The target is a Toprim domain-containing protein from Mycobacteriaceae, modelled with this sequence: MSAQPRNSEVVLVLDADTERGRSTAHQLLQAGCRVAVSARHAAPLTRIMHGYSASQVIAIAADASDAAQLEHLISRVERRFGHAVDRIVTTDGVAHRLALAS

The starting design is a 91-residue minibinder: PSKEEQLEKLLKELAKLAKEELKKDPSIKDLVDDINDVILEAFALLAVYGFKAGAKHFEEGAKGIKKQNPKYKEQPKIQKAFKEIIDLGHQ

Structure prediction before any mutation:
Amino acid sequence: MSAQPRNSEVVLVLDADTERGRSTAHQLLQAGCRVAVSARHAAPLTRIMHGYSASQVIAIAADASDAAQLEHLISRVERRFGHAVDRIVTTDGVAHRLALAS
Amino acid sequence: PSKEEQLEKLLKELAKLAKEELKKDPSIKDLVDDINDVILEAFALLAVYGFKAGAKHFEEGAKGIKKQNPKYKEQPKIQKAFKEIIDLGHQ
């Protein structure tokens, strides 16, 4: 059985206003992960947040293609959950690693 | 005014208050960022799912803000504004 996972992870899902991003976020939430979802606007993220506690899901409006906004987004997520972001997930499979790599 | 309108008004007032307090004390920027994020989340839920969803989310988010931002204890006007919103949600 996979020891991956899991319930304690903090995952940031970028472009969560897309069908794939929303589906990914819901799978992670159902697995018990703490999930931050981001898109340029917060309104489309309400379907992800609804039904989960604010301690498990947060939504932050940001333009993640802007490196400074991405770094600020990550710091806000880490503060809200009190835990480092373990993974960043995008809908195109390319991780935005600029803030994490430097 | 409806509970929805009252919540919307109080959330807007908190956002304005947080911005004003940030001008006086830049060291609370992290607190203000977290407040604005929770306000945005609560406002969006209020608009789509109504008063109870917005109010519950704000109260849950407020617990996290207080836990993760020690400077909250030094901000009595913000504390009062939080209490007003949470009390409304309990009515």

The target site combines a helix and loop running from A42 to S55, a strand from V57 to I60, and a basic helix bearing H72, R76, R79 and R80. The binder meets it with helices 2 and 3. Each design is compared with the incumbent, the best design so far. All structures and outcomes here are computed, so they reflect predictions rather than measured affinities.

## Design 1: positions 37, 44 and 68

The binder changes D to F at position 37, A to F at position 44 and Q to Y at position 68. On helix 2, D37 touches target I60 and salt-bridges to target R76, while A44 grazes target A42, A43 and T46. On helix 3, Q68 meets target R79. Predicted affinity is far lower, and no reliable pose emerges. Lost charge pairing and added bulk are both plausible causes.

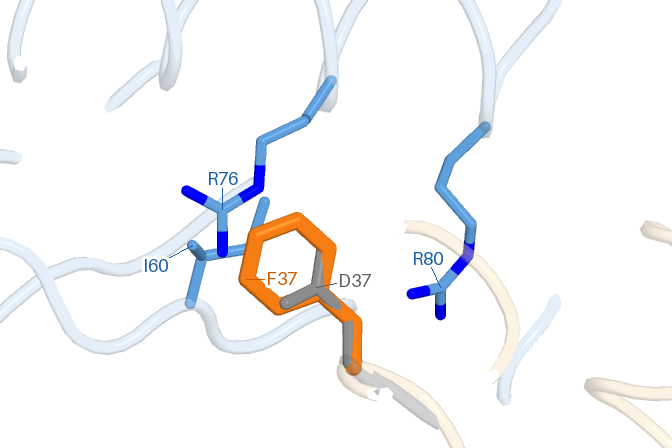
D to F at position 37, overlaid on the incumbent's pose, with the old side chain gray, the new orange, and target I60, R76 and R80 blue. In every panel, a dashed line is a polar contact in that particular model; the discussion ignores those that don't recur across predictions.

## Design 2: positions 37, 45 and 60

This design combines D to W at position 37, L to H at position 45 and E to W at position 60. Binder D37 pairs with target R76, L45 lies against target T46, M49 and H50, and E60, on helix 3, touches target S53 and hydrogen-bonds to the target A54 backbone. The result is much lower predicted affinity. Without a dependable pose, the three effects cannot be separated.

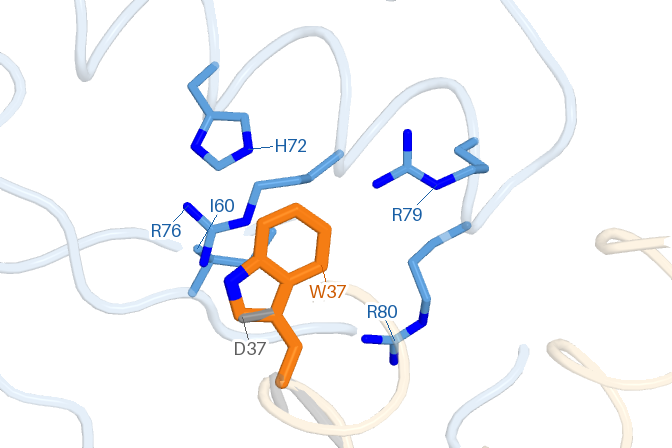
D to W at position 37, overlaid on the incumbent's pose near target I60, H72 and R76.

## Design 3: position 41

The only change is E to D at position 41, on helix 2. Binder E41 touches target M49 and I58, hydrogen-bonds to the target A59 backbone and salt-bridges to target R80. Predicted affinity falls sharply, leaving no credible pose. Because the charge is preserved, the likely problem is aspartate's shorter reach.

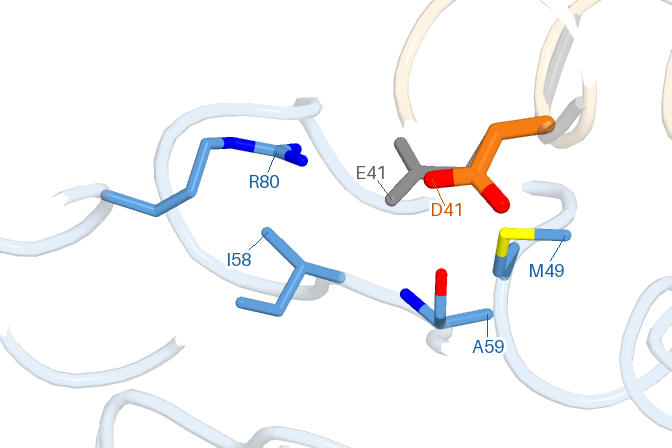
E to D at position 41, overlaid on the incumbent's pose near target M49, I58, A59 and R80.

## Design 4: position 33

Binder D33, on helix 2, hydrogen-bonds to target H72. With D to E at position 33, predicted affinity is higher, and this design becomes the incumbent. E33 forms a salt bridge with target R79, probably because the extra methylene brings its carboxylate within range.

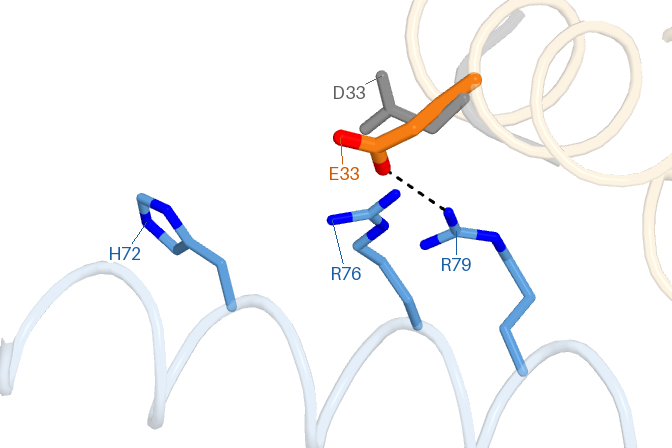
D to E at position 33, with target H72, R76 and R79.

## Design 5: position 33

Changing E to Q at position 33 replaces the acid paired with target R79 by an amide. Predicted affinity is far lower, and the binder cannot be placed confidently. The side chains are similar in size, which suggests that charge matters here.

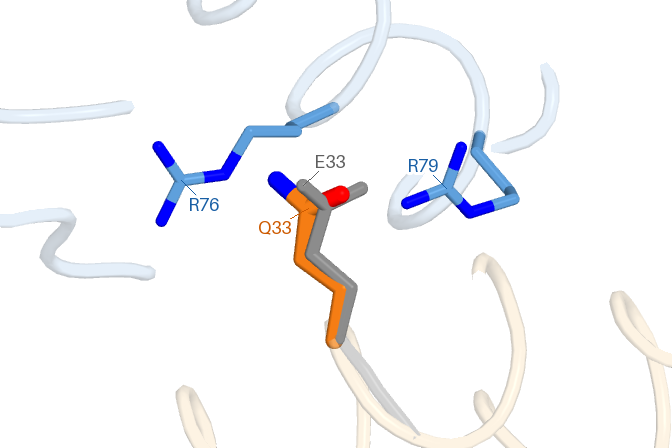
E to Q at position 33, overlaid on the incumbent's pose near target R76 and R79.

## Design 6: position 34

Next comes D to E at position 34, where the binder's aspartate touches target R80 and salt-bridges to target R79. This gives much lower predicted affinity. No trustworthy pose shows why, although the spacing may suit only the shorter acid.

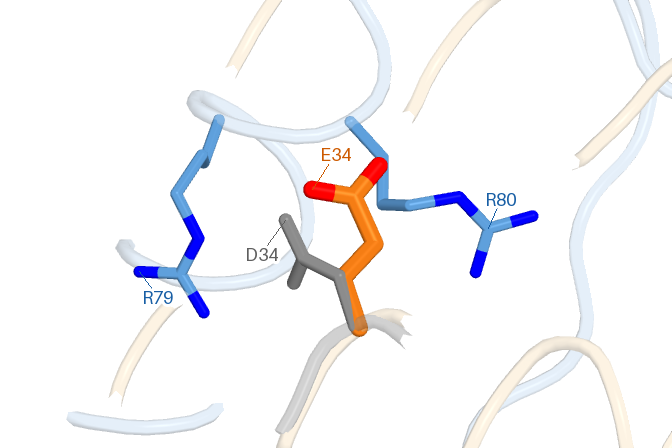
D to E at position 34, overlaid on the incumbent's pose near target R79 and R80.

## Design 7: position 30

Changing D to E at position 30 lengthens another helix 2 acid paired with target R79. Predicted affinity drops steeply. Binder E30 still rests against that arginine but loses the salt bridge, a likely source of the decline.

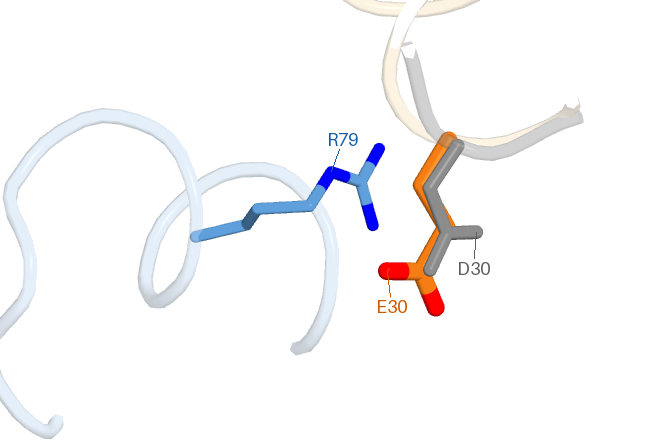
D to E at position 30, with target R79.

## Design 8: positions 37, 57 and 61

The changes are D to Q at position 37, H to L at position 57 and G to L at position 61. Binder D37 pairs with target R76; on helix 3, H57 touches target A54 and G61 only skims it. Predicted affinity is far lower, with no reliable pose. Neutralizing D37 may contribute, but so may either leucine.

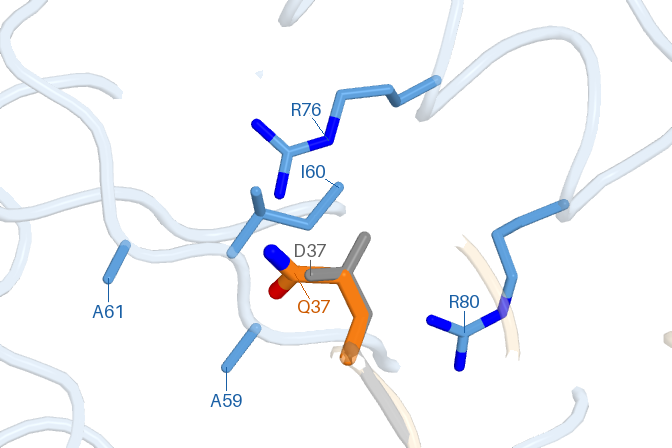
D to Q at position 37, overlaid on the incumbent's pose near target I60, R76 and R80.

## Design 9: position 49

Binder Y49, on helix 2, lies against target T46 and H50. After Y to S at position 49, predicted affinity is much lower. Serine hydrogen-bonds to target H50 and binder A44 gains contact with target T46, but binder E41, L45 and E60 lose packing against target A59, T46 and A54, respectively. The ring apparently helps seat the wider interface.

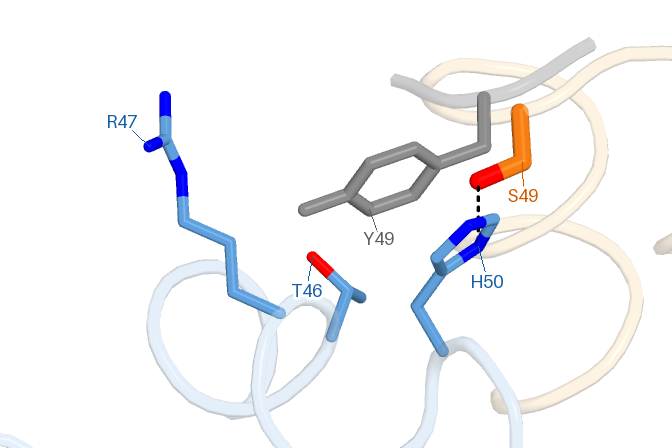
Y to S at position 49, with target T46, R47 and H50.

## Design 10: position 49

Changing Y to G at position 49 removes the side chain that meets target T46 and H50. Predicted affinity is again far lower. Glycine scarcely reaches target H50, and binder E41, A44 and L45 shift contacts as they do with serine, again implicating the missing ring.

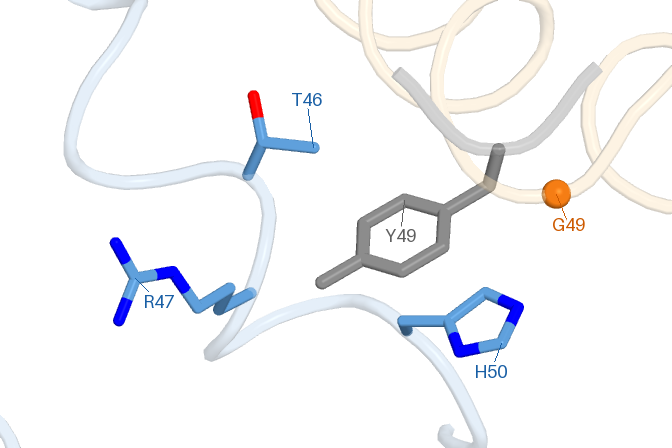
Y to G at position 49, with target T46, R47 and H50.

## Design 11: positions 37, 49 and 57

Here D to Y at position 37 accompanies Y to S at position 49 and H to I at position 57. The old residues contact target I60 and R76, T46 and H50, and A54, respectively. Far lower predicted affinity follows, without a convincing pose. The serine is costly alone, so the share of the other changes is unknown.

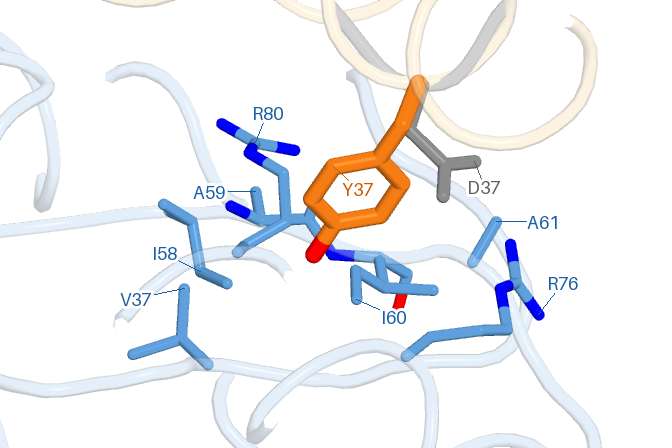
D to Y at position 37, overlaid on the incumbent's pose near target I60, R76 and R80.

## Design 12: positions 30, 57 and 64

The changes are D to E at position 30, H to R at position 57 and G to E at position 64. Binder D30 pairs with target R79, H57 touches target A54, and G64, on helix 3, has no persistent contact. Predicted affinity is higher, and all three pass into the incumbent.

Binder R57 reaches target M49, A54 and V57 and hydrogen-bonds to the V57 backbone, despite the nearby positive charge of target R80. Binder E64 meets target S55, and E30 keeps the salt bridge this time. Elsewhere, binder A44 gains target A42, while E41 loses target I58. Broader contact from helix 3 plausibly helps, but no change can be credited alone.

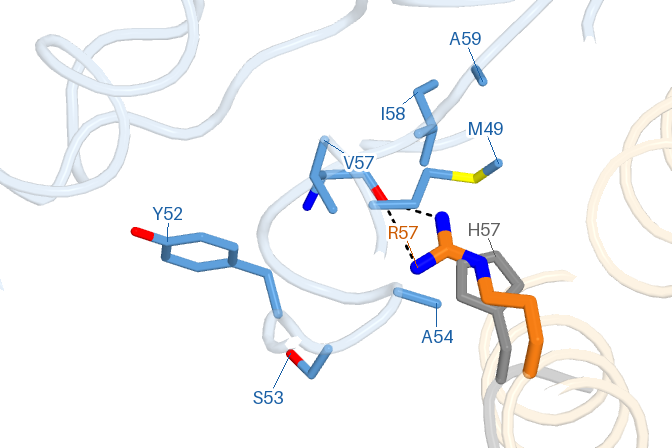
H to R at position 57, with target M49, Y52, A54 and V57.

## Design 13: positions 40, 43 and 66

This design carries L to N at position 40, F to M at position 43 and K to E at position 66. Of the old residues, only L40, on helix 2, has a steady partner, target A42. Predicted affinity is essentially unchanged, so the incumbent stays. Binder N40 merely brushes that alanine, and M43 and E66 make no lasting target contact.

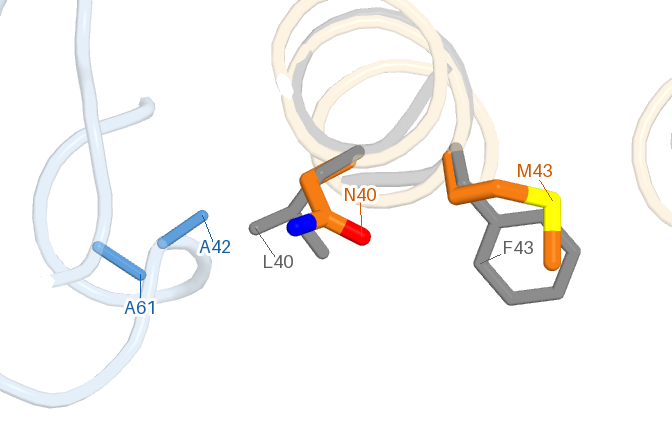
L to N at position 40 and F to M at position 43, with target A42 and A61.

## Design 14: position 33

Binder E33 now hydrogen-bonds to target H72 as well as pairing with target R79. Changing E to L at position 33 makes predicted affinity far lower. Leucine finds no steady partner, and binder A44 and Q68 lose target A42 and R79, respectively. As with glutamine, the missing charge is the probable cause.

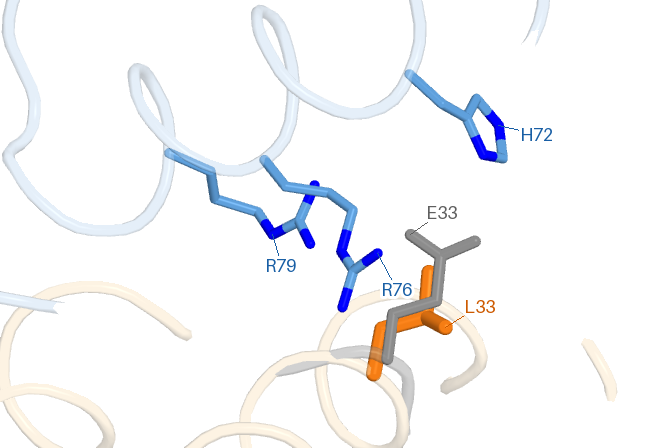
E to L at position 33, with target H72, R76 and R79.

## Design 15: position 30

Changing E to D at position 30 shortens an acid salt-bridged to target R79. Predicted affinity stays about level, and the incumbent keeps E30. Aspartate makes the same contacts, suggesting that either acid serves provided the bridge forms.

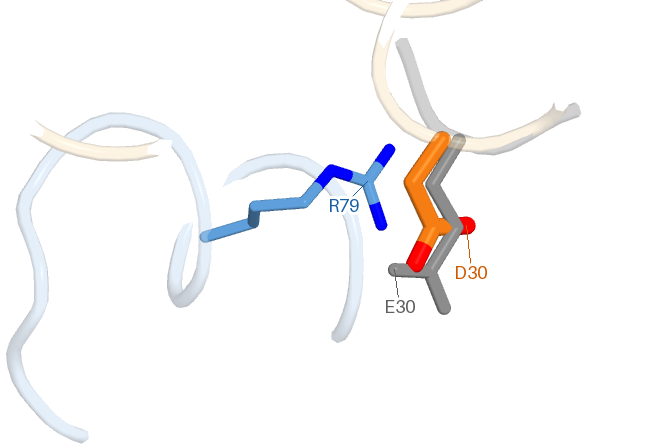
E to D at position 30, with target R79.

## Design 16: position 49

With Y to E at position 49, an acid replaces the ring lying against target T46 and H50. Predicted affinity is much lower. Glutamate touches and hydrogen-bonds to target H50 but, like serine and glycine, misses target T46. Polar bonding seems a poor substitute for the ring's packing.

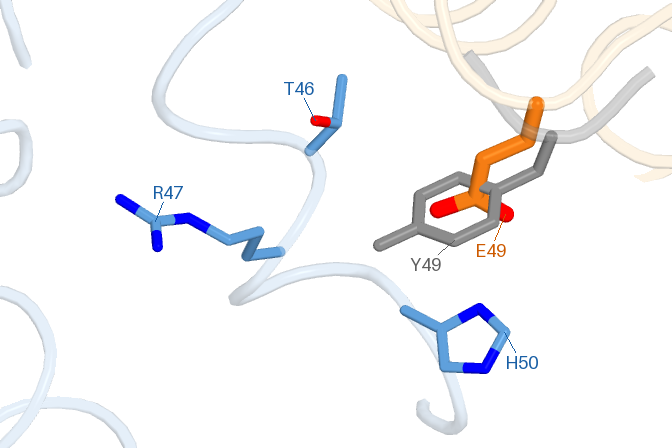
Y to E at position 49, with target T46, R47 and H50.

## Design 17: position 40

The change of L to N at position 40, where leucine touches target A42, now appears alone. Predicted affinity is higher, making this the incumbent. Asparagine hardly reaches that alanine, so the contacts do not explain the gain. The accompanying changes in design 13 may offset it there.

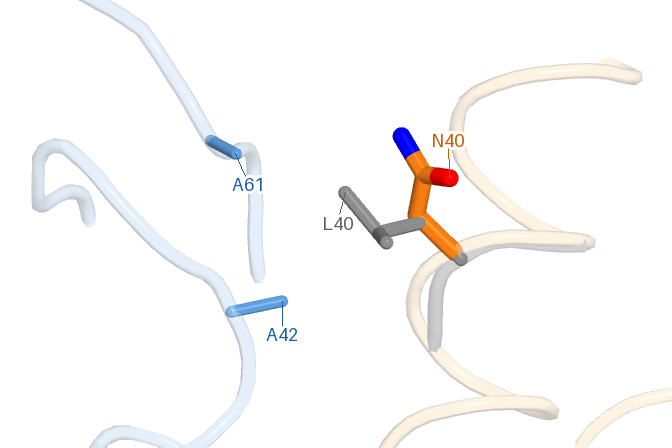
L to N at position 40, with target A42 and A61.

## What the predictions favor

Design 17 is the best overall, with far higher predicted affinity than the start. It carries D to E at positions 30 and 33, L to N at position 40, H to R at position 57 and G to E at position 64.

Its sequence is: PSKEEQLEKLLKELAKLAKEELKKDPSIKELVEDINDVINEAFALLAVYGFKAGAKRFEEGAKEIKKQNPKYKEQPKIQKAFKEIIDLGHQ

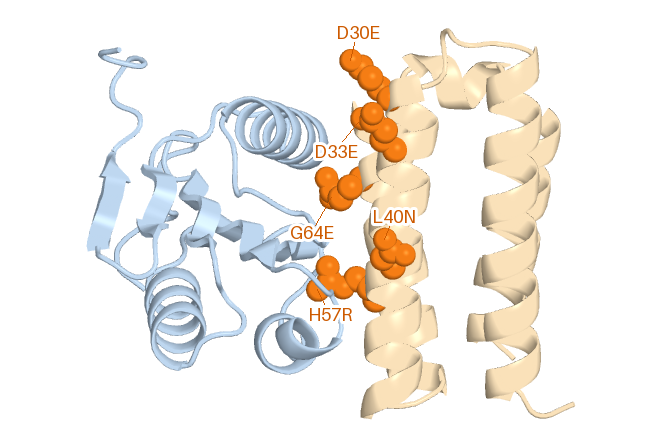
The final complex, with the target pale blue, the binder pale orange and side chains that differ from the start as orange spheres.

In this confidently modelled interface, the predictions favor an acidic face on binder helix 2: positions 30, 33 and 34 pair with target R79, position 37 with target R76, and position 41 with target R80. Length matters too, with glutamate preferred at 33 and 41, aspartate at 34, and either acid at 30 if the salt bridge holds. Binder D37 appears worth keeping, although it is only ever replaced alongside other changes.

Farther along, the modelled interface uses nonpolar and aromatic packing, with binder A44 against target A42, and L45, V48 and Y49 around target T46. Asparagine is preferred to leucine at binder position 40, for unclear reasons. On helix 3, long polar side chains reach the target backbone, binder R57 at target Y52 and V57 and binder E60 at target A54, though neither is tested alone. The predictions argue against removing the paired negative charges, shortening binder E41, lengthening D34 or trading the Y49 ring for a small or acidic residue.